# Side-chain swaps in a nanobody against a peptidylprolyl isomerase

The target was a peptidylprolyl isomerase: MRFFTLFSVALTSLLSTSALAAEEVKPNGLKIEVTHEVKCNRPTKNGDNIEMHYSGYLLDGTKFDASYDRGSPLTFKLGTGRVIKGWDQGLQDMCIGEKRKLTIPPSLAYGQRAVGPIPAGSTLVFDTELVAISGVPKEDL

The starting binder was a nanobody: QVQLQESGGGLVQAGGSLRLSCAASGSVPFFDFLTWYRQAPGKQREWVATMSSSGRTHYASSVEGRFTLSRDNAKNTVYLQMNSLKPEDTAVYYCNLLVGDEEYWGQGTQVTVSS

A model of the two together, with the target as the first chain:
Amino acid sequence: MRFFTLFSVALTSLLSTSALAAEEVKPNGLKIEVTHEVKCNRPTKNGDNIEMHYSGYLLDGTKFDASYDRGSPLTFKLGTGRVIKGWDQGLQDMCIGEKRKLTIPPSLAYGQRAVGPIPAGSTLVFDTELVAISGVPKEDL
Amino acid sequence: QVQLQESGGGLVQAGGSLRLSCAASGSVPFFDFLTWYRQAPGKQREWVATMSSSGRTHYASSVEGRFTLSRDNAKNTVYLQMNSLKPEDTAVYYCNLLVGDEEYWGQGTQVTVSS
């Protein structure tokens, strides 16, 4: 009869697994964590001009860039190689107002190239927020 | 096609100052990084300073406190202010622009610091 206490532990584990729906690790090593979910009928797709707020970090937590320092989001055409591959892949199917944490292996970032404060072979971490898609109104779902 | 043009190099005495310019022309949307490199004769190219797309600046330890990056967005130009110049700063200075996988180089500008 002491085994009924284990069912209570199982119920609490269901609450802890809600974060599972917010994370994906692709076969190429790209990790996508939805940190603020938004539902929409018109998410991002290739060819969209999107406005993105971000903060970029090394794995040790060193911040190397942030759109907030400029006070405006970065605007670019998604899926066209205007940004690193991890961004072009990791910002797909994203709703306006959604936030994601991207963990990007070097093969999807700058590879073995050292770039200013970014050492060769660096994995990069980005906190991202989709501010807008050009020509697409924000949805009130 | 992006084209980069460095200017402002020259001959200066030790302790002097120069301001280098890197002007971008063509269709320049944004960049991941704008970087100054330098190369002295017979040496490998070395990193000097980098400006991120947000305007955050980063410096090699050999120049920190002496060199300052700034930007004039209206002119599509990044400046490298070089103060307290030393003979070891003598090099060809190159401007580099990184946009995703695309890399653009200027022709270089000679800086010579006499003792």
């Amino acid at each position: 009869m002491r085994f009924f206490t284990l069912f209570s532990v199982a119920l609490t584990s269901l609450l802890s697994t809600s974060a599972l729906a917010a994370e994906e690790v692709k076969p190429n090593g790209l990790k996508i964590e939805v940190t603020h979910e938004v539902k929409c009928n018109r998410p991002t797709k290739n060819g969209d001009n999107i406005e993105m707020h971000y903060s970029g970090y090394l794995l040790d937590g060193t911040k190397f860039d942030a759109s907030y320092d400029r006070g405006s989001p970065l605007t670019f055409k998604l899926g066209t190689g205007r940004v690193i591959k991890g961004w072009d892949q990791g910002l797909q199917d994203m709703c306006i107002g959604e936030k994601r944490k991207l963990t990007i292996p070097p093969s999807l970032a700058y590879g073995q190239r050292a770039v200013g404060p970014i050492p060769a072979g660096s994995t990069l971490v980005f906190d991202t927020e989709l501010v807008a898609i050009s020509g697409v109104p924000k949805e009130d779902l | 096609q992006v084209q980069l043009q460095e200017s402002g190099g020259g001959l200066v005495q030790a302790g002097g100052s120069l301001r280098l310019s890197c002007a971008a022309s063509g269709s320049v949307p944004f960049f991941d990084f704008l970087t100054w490199y330098r190369q002295a004769p017979g040496k490998q190219r070395e990193w000097v300073a980098t400006m991120s797309s947000s305007g955050r600046t980063h410096y090699a330890s050999s120049v920190e406190g002496r060199f300052t990056l700034s930007r004039d967005n209206a002119k599509n130009t990044v400046y490298l202010q070089m103060n307290s110049l030393k003979p070891e700063d003598t090099a060809v200075y190159y401007c580099n622009l990184l946009v995703g996988d695309e890399e653009y180089w200027g022709q270089g500008t000679q800086v010579t610091v006499s003792s």

Residues are numbered sequentially along each chain, with no antibody numbering scheme. All structures and binding effects here were model predictions, and experiments might show something different.

The target's site offered hydrophobic side chains (F64, L74, F76, V83, V115, I118), the tyrosines Y54 and Y110, and charged groups including K63, D65, D69, R70, R82 and R113. The binder reached it through all three CDR loops and framework residue W47. Each trial began from the working design, the best so far, and was compared with it.

## P to D at position 29

The P to D variant was predicted to bind more strongly. In CDR1, proline had only grazed the target's R82, whereas aspartate formed a salt bridge with it. Pairing these opposite charges likely explained the gain, and the swap was kept.

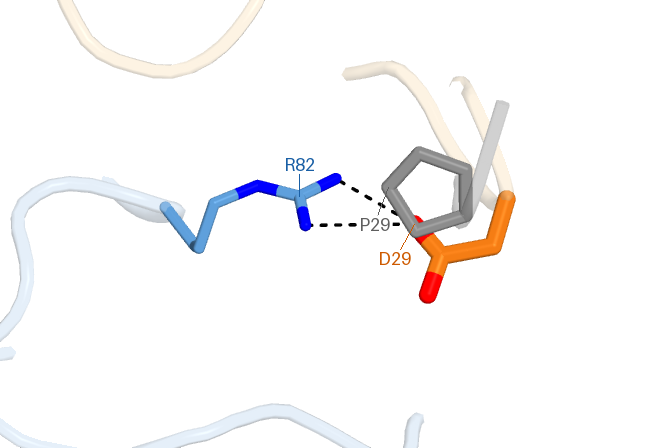
P to D at position 29 beside the target's R82, with the old side chain gray, the new one orange and target residues blue. Only one of the repeated predictions is pictured each time, with dashes for its possible hydrogen bonds; the description keeps to bonds found in a majority of the models.

## R to V at position 56

In predicted binding, the R to V variant was severely impaired. This CDR2 arginine had lain against the target's K63 and F64 and formed a salt bridge with D69. Short, uncharged valine touched only D65, and the binder's S54 also lost contacts. The arginine's reach and charge apparently outweighed any repulsion from K63.

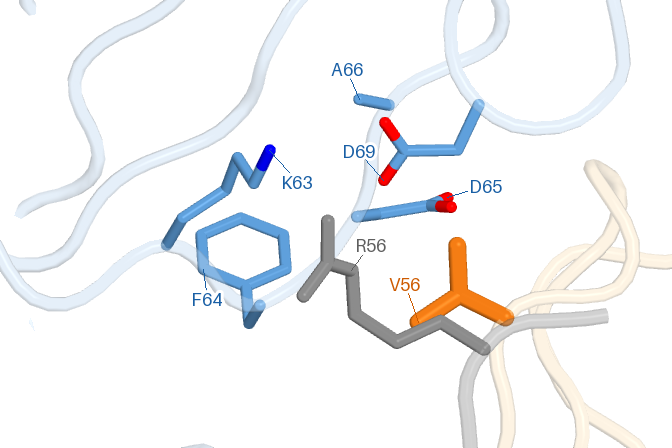
R to V at position 56, with target K63, F64, D65, A66 and D69.

## T to G at position 50

Edited from T to G, the binder was expected to bind much less strongly. The CDR2 threonine had rested against the target's G116 and P117, and the variant could not be placed reliably. Removing the side chain may have left a gap or loosened the binder's strand.

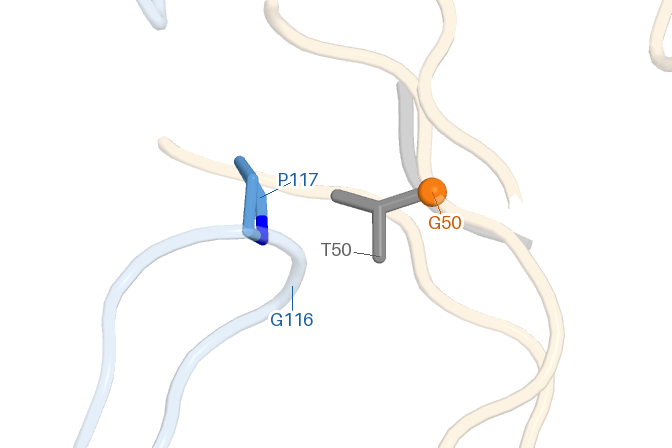
T to G at position 50, with target G116 and P117.

## S to F at position 52, S to Y at 54, D to P at 101

The binder with these three swaps was a far weaker predicted hit, with no dependable placement. Both serines had hydrogen-bonded to the target's D65, and the CDR3 aspartate had paired with its K85. Aromatic rings may have crowded D65, but no single swap could be blamed.

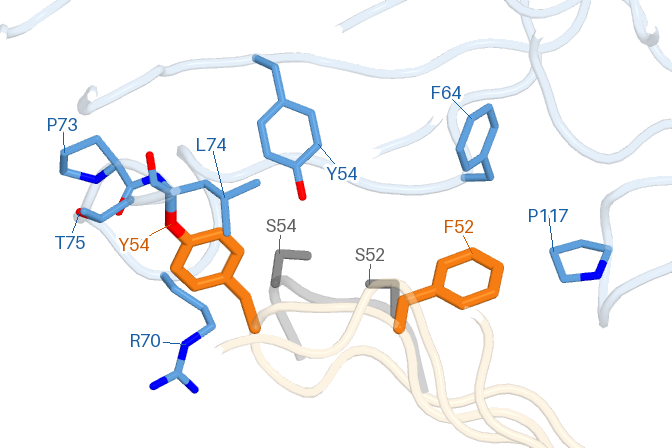
S to F at position 52 and S to Y at 54, with target residues including Y54, F64, R70 and L74.

## F to K at position 33, T to Y at 35, S to T at 54

This triple variant was predicted to bind much less strongly, and its position on the target was uncertain. The binder's F33 had nestled among the target's F64, Y110, V115 and I118, an unwelcoming place for charged lysine. Changing the binder's T35, which skimmed target G116, or its hydrogen-bonding S54 could also have contributed.

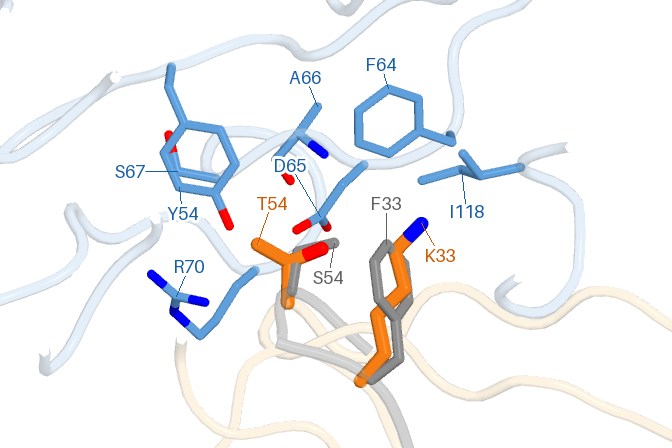
F to K at position 33 and S to T at 54, laid onto the earlier design's pose, with target residues including F64, D65 and I118.

## S to Q at position 52, S to L at 53, R to E at 56

With these CDR2 swaps, computed binding was badly impaired, and no trustworthy complex emerged. The original residues had bonded to the target's D65, R70 and D69, respectively. Longer side chains and a reversed charge plausibly disrupted this polar network.

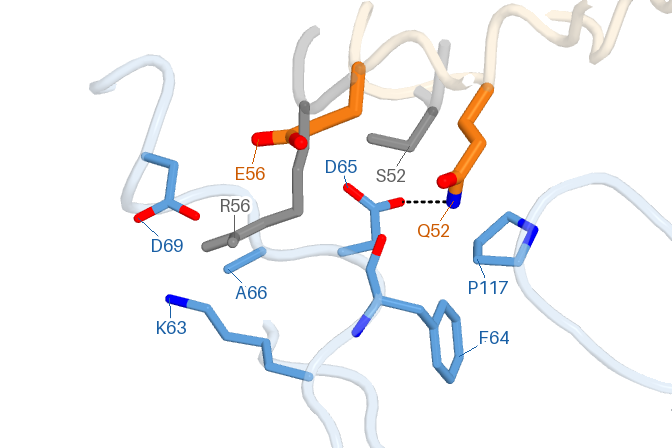
S to Q at position 52 and R to E at 56, with target residues including K63, D65 and D69.

## G to A at position 100

Changed from G to A, the binder was predicted to bind much more strongly. The CDR3 glycine had hovered near the target's G81 through I84 and Y110, while alanine settled against V83. Its methyl group probably filled a small hydrophobic space and may have stiffened the loop. The swap joined the working design.

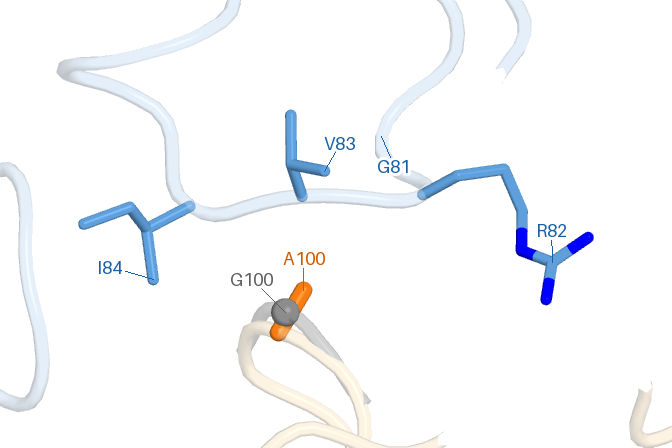
G to A at position 100, with target G81, R82, V83 and I84.

## F to Q at position 30, F to L at 33, S to H at 52

The binder carrying these swaps was a much weaker modelled hit and had no convincing pose. Its F30 had lain against the target's L74, F76, R82 and V83, and its F33 against the cluster around F64. Losing both rings could have hurt, as could replacing the serine bonded to target D65.

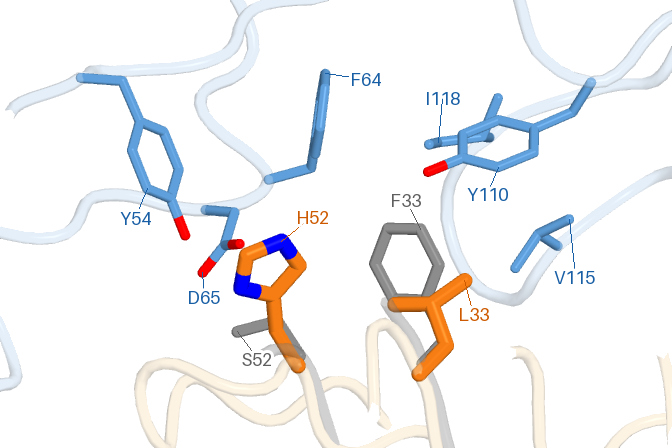
F to L at position 33 and S to H at 52, laid onto the earlier design's pose, with target residues including F64, D65 and Y110.

## S to G at position 54, H to F at 58, V to I at 99

This variant was expected to bind more strongly. Glycine gave up serine's side-chain bonds but kept a backbone hydrogen bond to the target's D65 and added one to the backbone of R70, which the binder's S53 also engaged more fully. Phenylalanine retained histidine's contact with target F64 and P117, minus its hydrogen bond. Isoleucine, like valine, only brushed target R82. The credit could not be divided, and all three were carried forward.

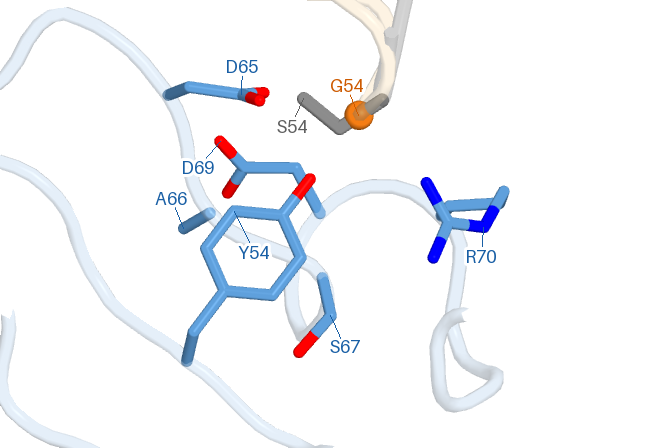
S to G at position 54, with target residues including D65, A66 and R70.

## S to W at position 53

In predicted binding, the S to W variant was essentially unchanged. Tryptophan kept the backbone hydrogen bond to the target's R70 and traded serine's side-chain bond for contact with R70 and L74. The exchange seemed even, and serine stayed.

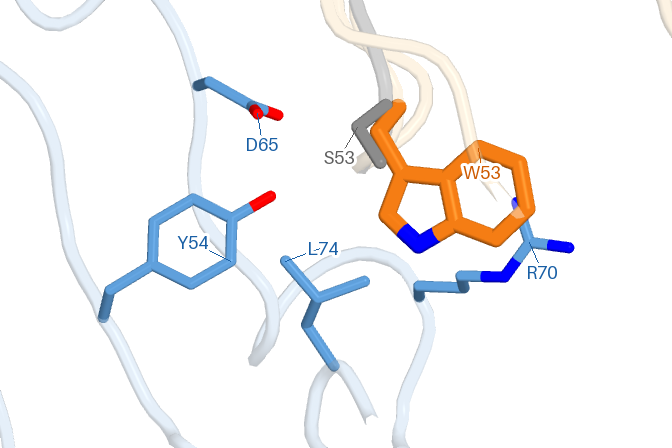
S to W at position 53, with target Y54, D65, R70 and L74.

## D to L at position 32

Edited from D to L, the binder was expected to bind far less strongly. Leucine still touched the target's Y110 but could not reproduce the CDR1 aspartate's hydrogen bond to it. CDR3 contacts around target R82 and R113 also shifted. Similar size apparently could not replace a polar partner for the tyrosine.

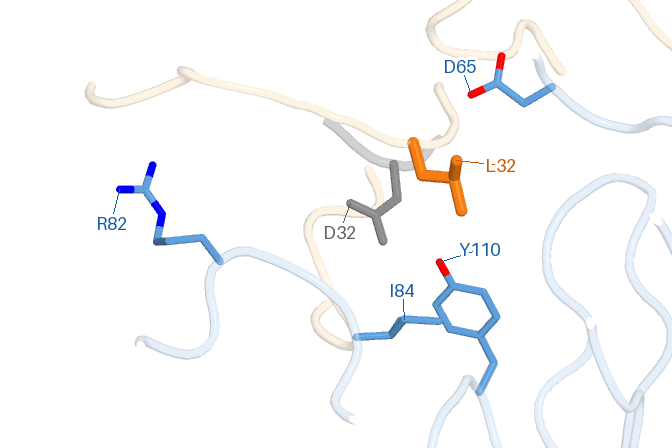
D to L at position 32, with target D65, R82, I84 and Y110.

## F to S at position 30, S to Y at 53, F to L at 58

The binder with these swaps was a weaker predicted hit. Serine lost phenylalanine's contact with the target's F76 and V83 and scarcely reached L74 and R82. Tyrosine lay against target R70 and L74, while leucine preserved contact with F64 and P117. The vacated hydrophobic patch was the likeliest cause, though it was not isolated.

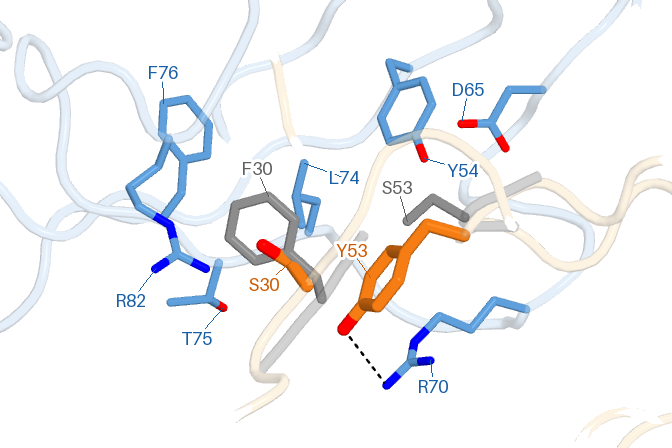
F to S at position 30 and S to Y at 53, with target residues including R70, L74, F76 and R82.

## S to Y at position 27, F to D at 30, R to E at 56

This combination was predicted to bind much less strongly. Tyrosine made no lasting contact where serine had grazed the target's R82, and aspartate retained only L74 from phenylalanine's patch. Glutamate formed a salt bridge with target K63 but sat near the like charge of D69. That bridge evidently did not offset the combined losses.

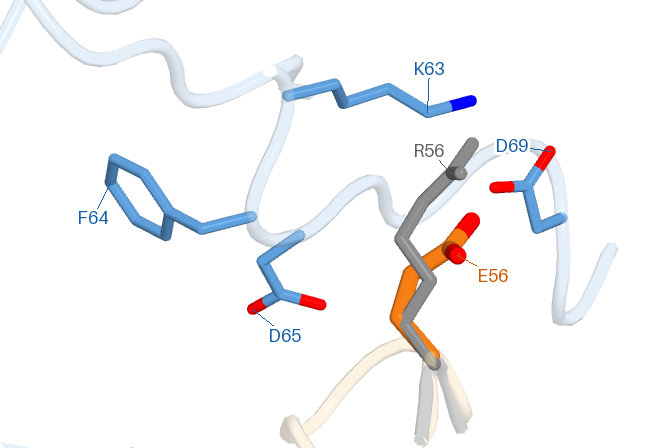
R to E at position 56, with target K63, F64, D65 and D69.

## S to R at position 53

Computed binding of the S to R variant was about the same. Arginine lost serine's bonds to the target's R70 but hydrogen-bonded to target Y54 and touched L74. The position seemed to tolerate varied chemistry, and the working design stood.

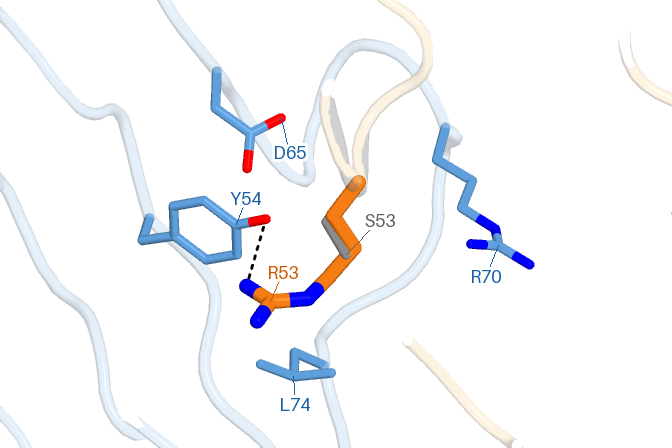
S to R at position 53, with target Y54, D65, R70 and L74.

## S to H at position 52

Changed from S to H alone, the binder was predicted to bind far less strongly and could not be positioned with confidence. Serine had fitted against the target's D65 and hydrogen-bonded to it. Histidine can also donate hydrogen bonds, so bulk was the likelier problem, consistent with the earlier variants bearing F, Q or H here.

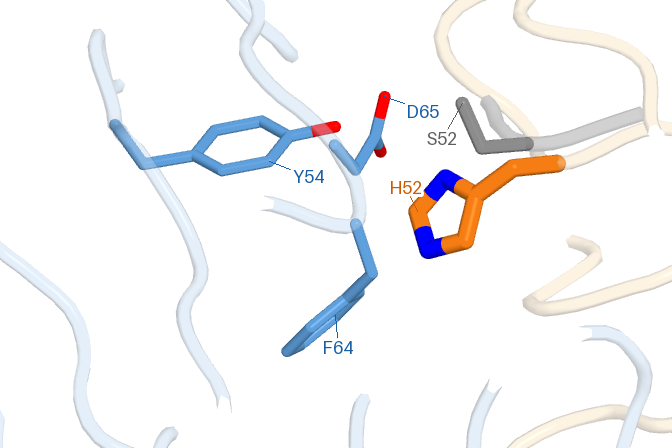
S to H at position 52, with target Y54, F64 and D65.

## F to Y at position 58

The binder with F to Y was a comparable predicted hit. Tyrosine kept the ring against the target's F64 and P117 and added a hydrogen bond to the F64 backbone. That bond apparently brought little, and phenylalanine remained.

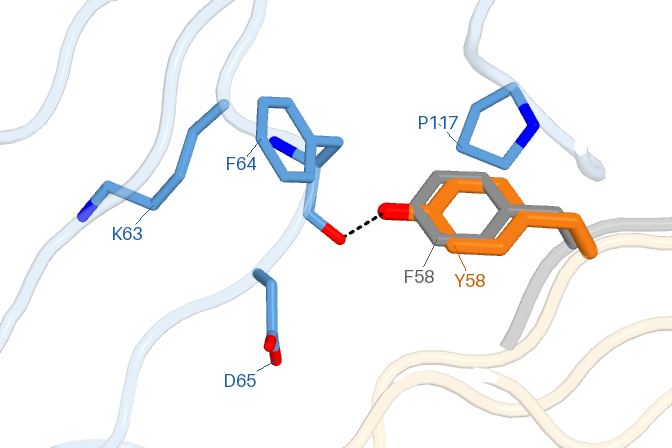
F to Y at position 58, with target K63, F64, D65 and P117.

## G to A at position 54

The G to A variant was expected to bind about as strongly. Alanine kept the backbone bond to the target's D65, while the binder's positions 53 and 54 each lost a bond to target R70. Those bonds seemed dispensable, but with no gain, glycine stayed.

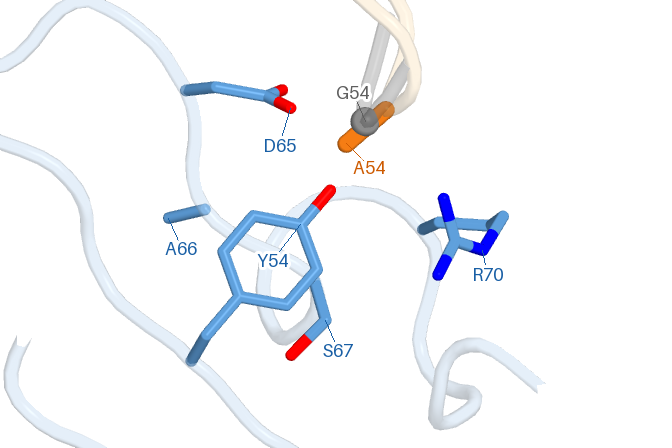
G to A at position 54, with target residues including D65, A66 and R70.

## The resulting design

The best design combined P to D at position 29, S to G at 54, H to F at 58, V to I at 99 and G to A at 100. It had a confidently modelled interface and was predicted to bind much more strongly than the start.

Its sequence was: QVQLQESGGGLVQAGGSLRLSCAASGSVDFFDFLTWYRQAPGKQREWVATMSSGGRTFYASSVEGRFTLSRDNAKNTVYLQMNSLKPEDTAVYYCNLLIADEEYWGQGTQVTVSS

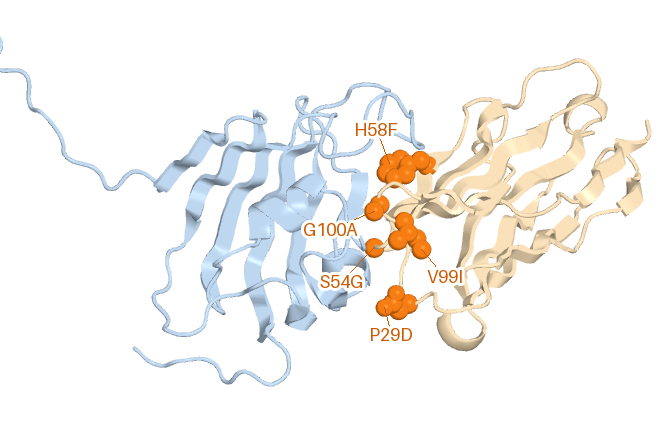
The whole final complex, with the target pale blue, the binder pale orange and side chains that differ from the start as orange spheres.

## What this target wanted

The predictions favored hydrophobic contact framed by well-placed polar groups. Alanine at binder position 100 suited the target's V83, and threonine at 50 suited G116. Phenylalanines at 30 and 33 covered the patches around target L74 and F64, although they were only replaced alongside other swaps.

Among polar residues, the predictions favored aspartate at binder position 29 for target R82, aspartate at 32 for Y110, a small serine at 52 for D65, and arginine at 56 for D69. There was more freedom at binder position 53 (S, W or R), 54 (G or A) and 58 (F or Y).

The changes to avoid, on these predictions, were adding bulk at 52, removing the side chain at 50, and putting hydrophobic residues in place of the charged ones at 32 and 56.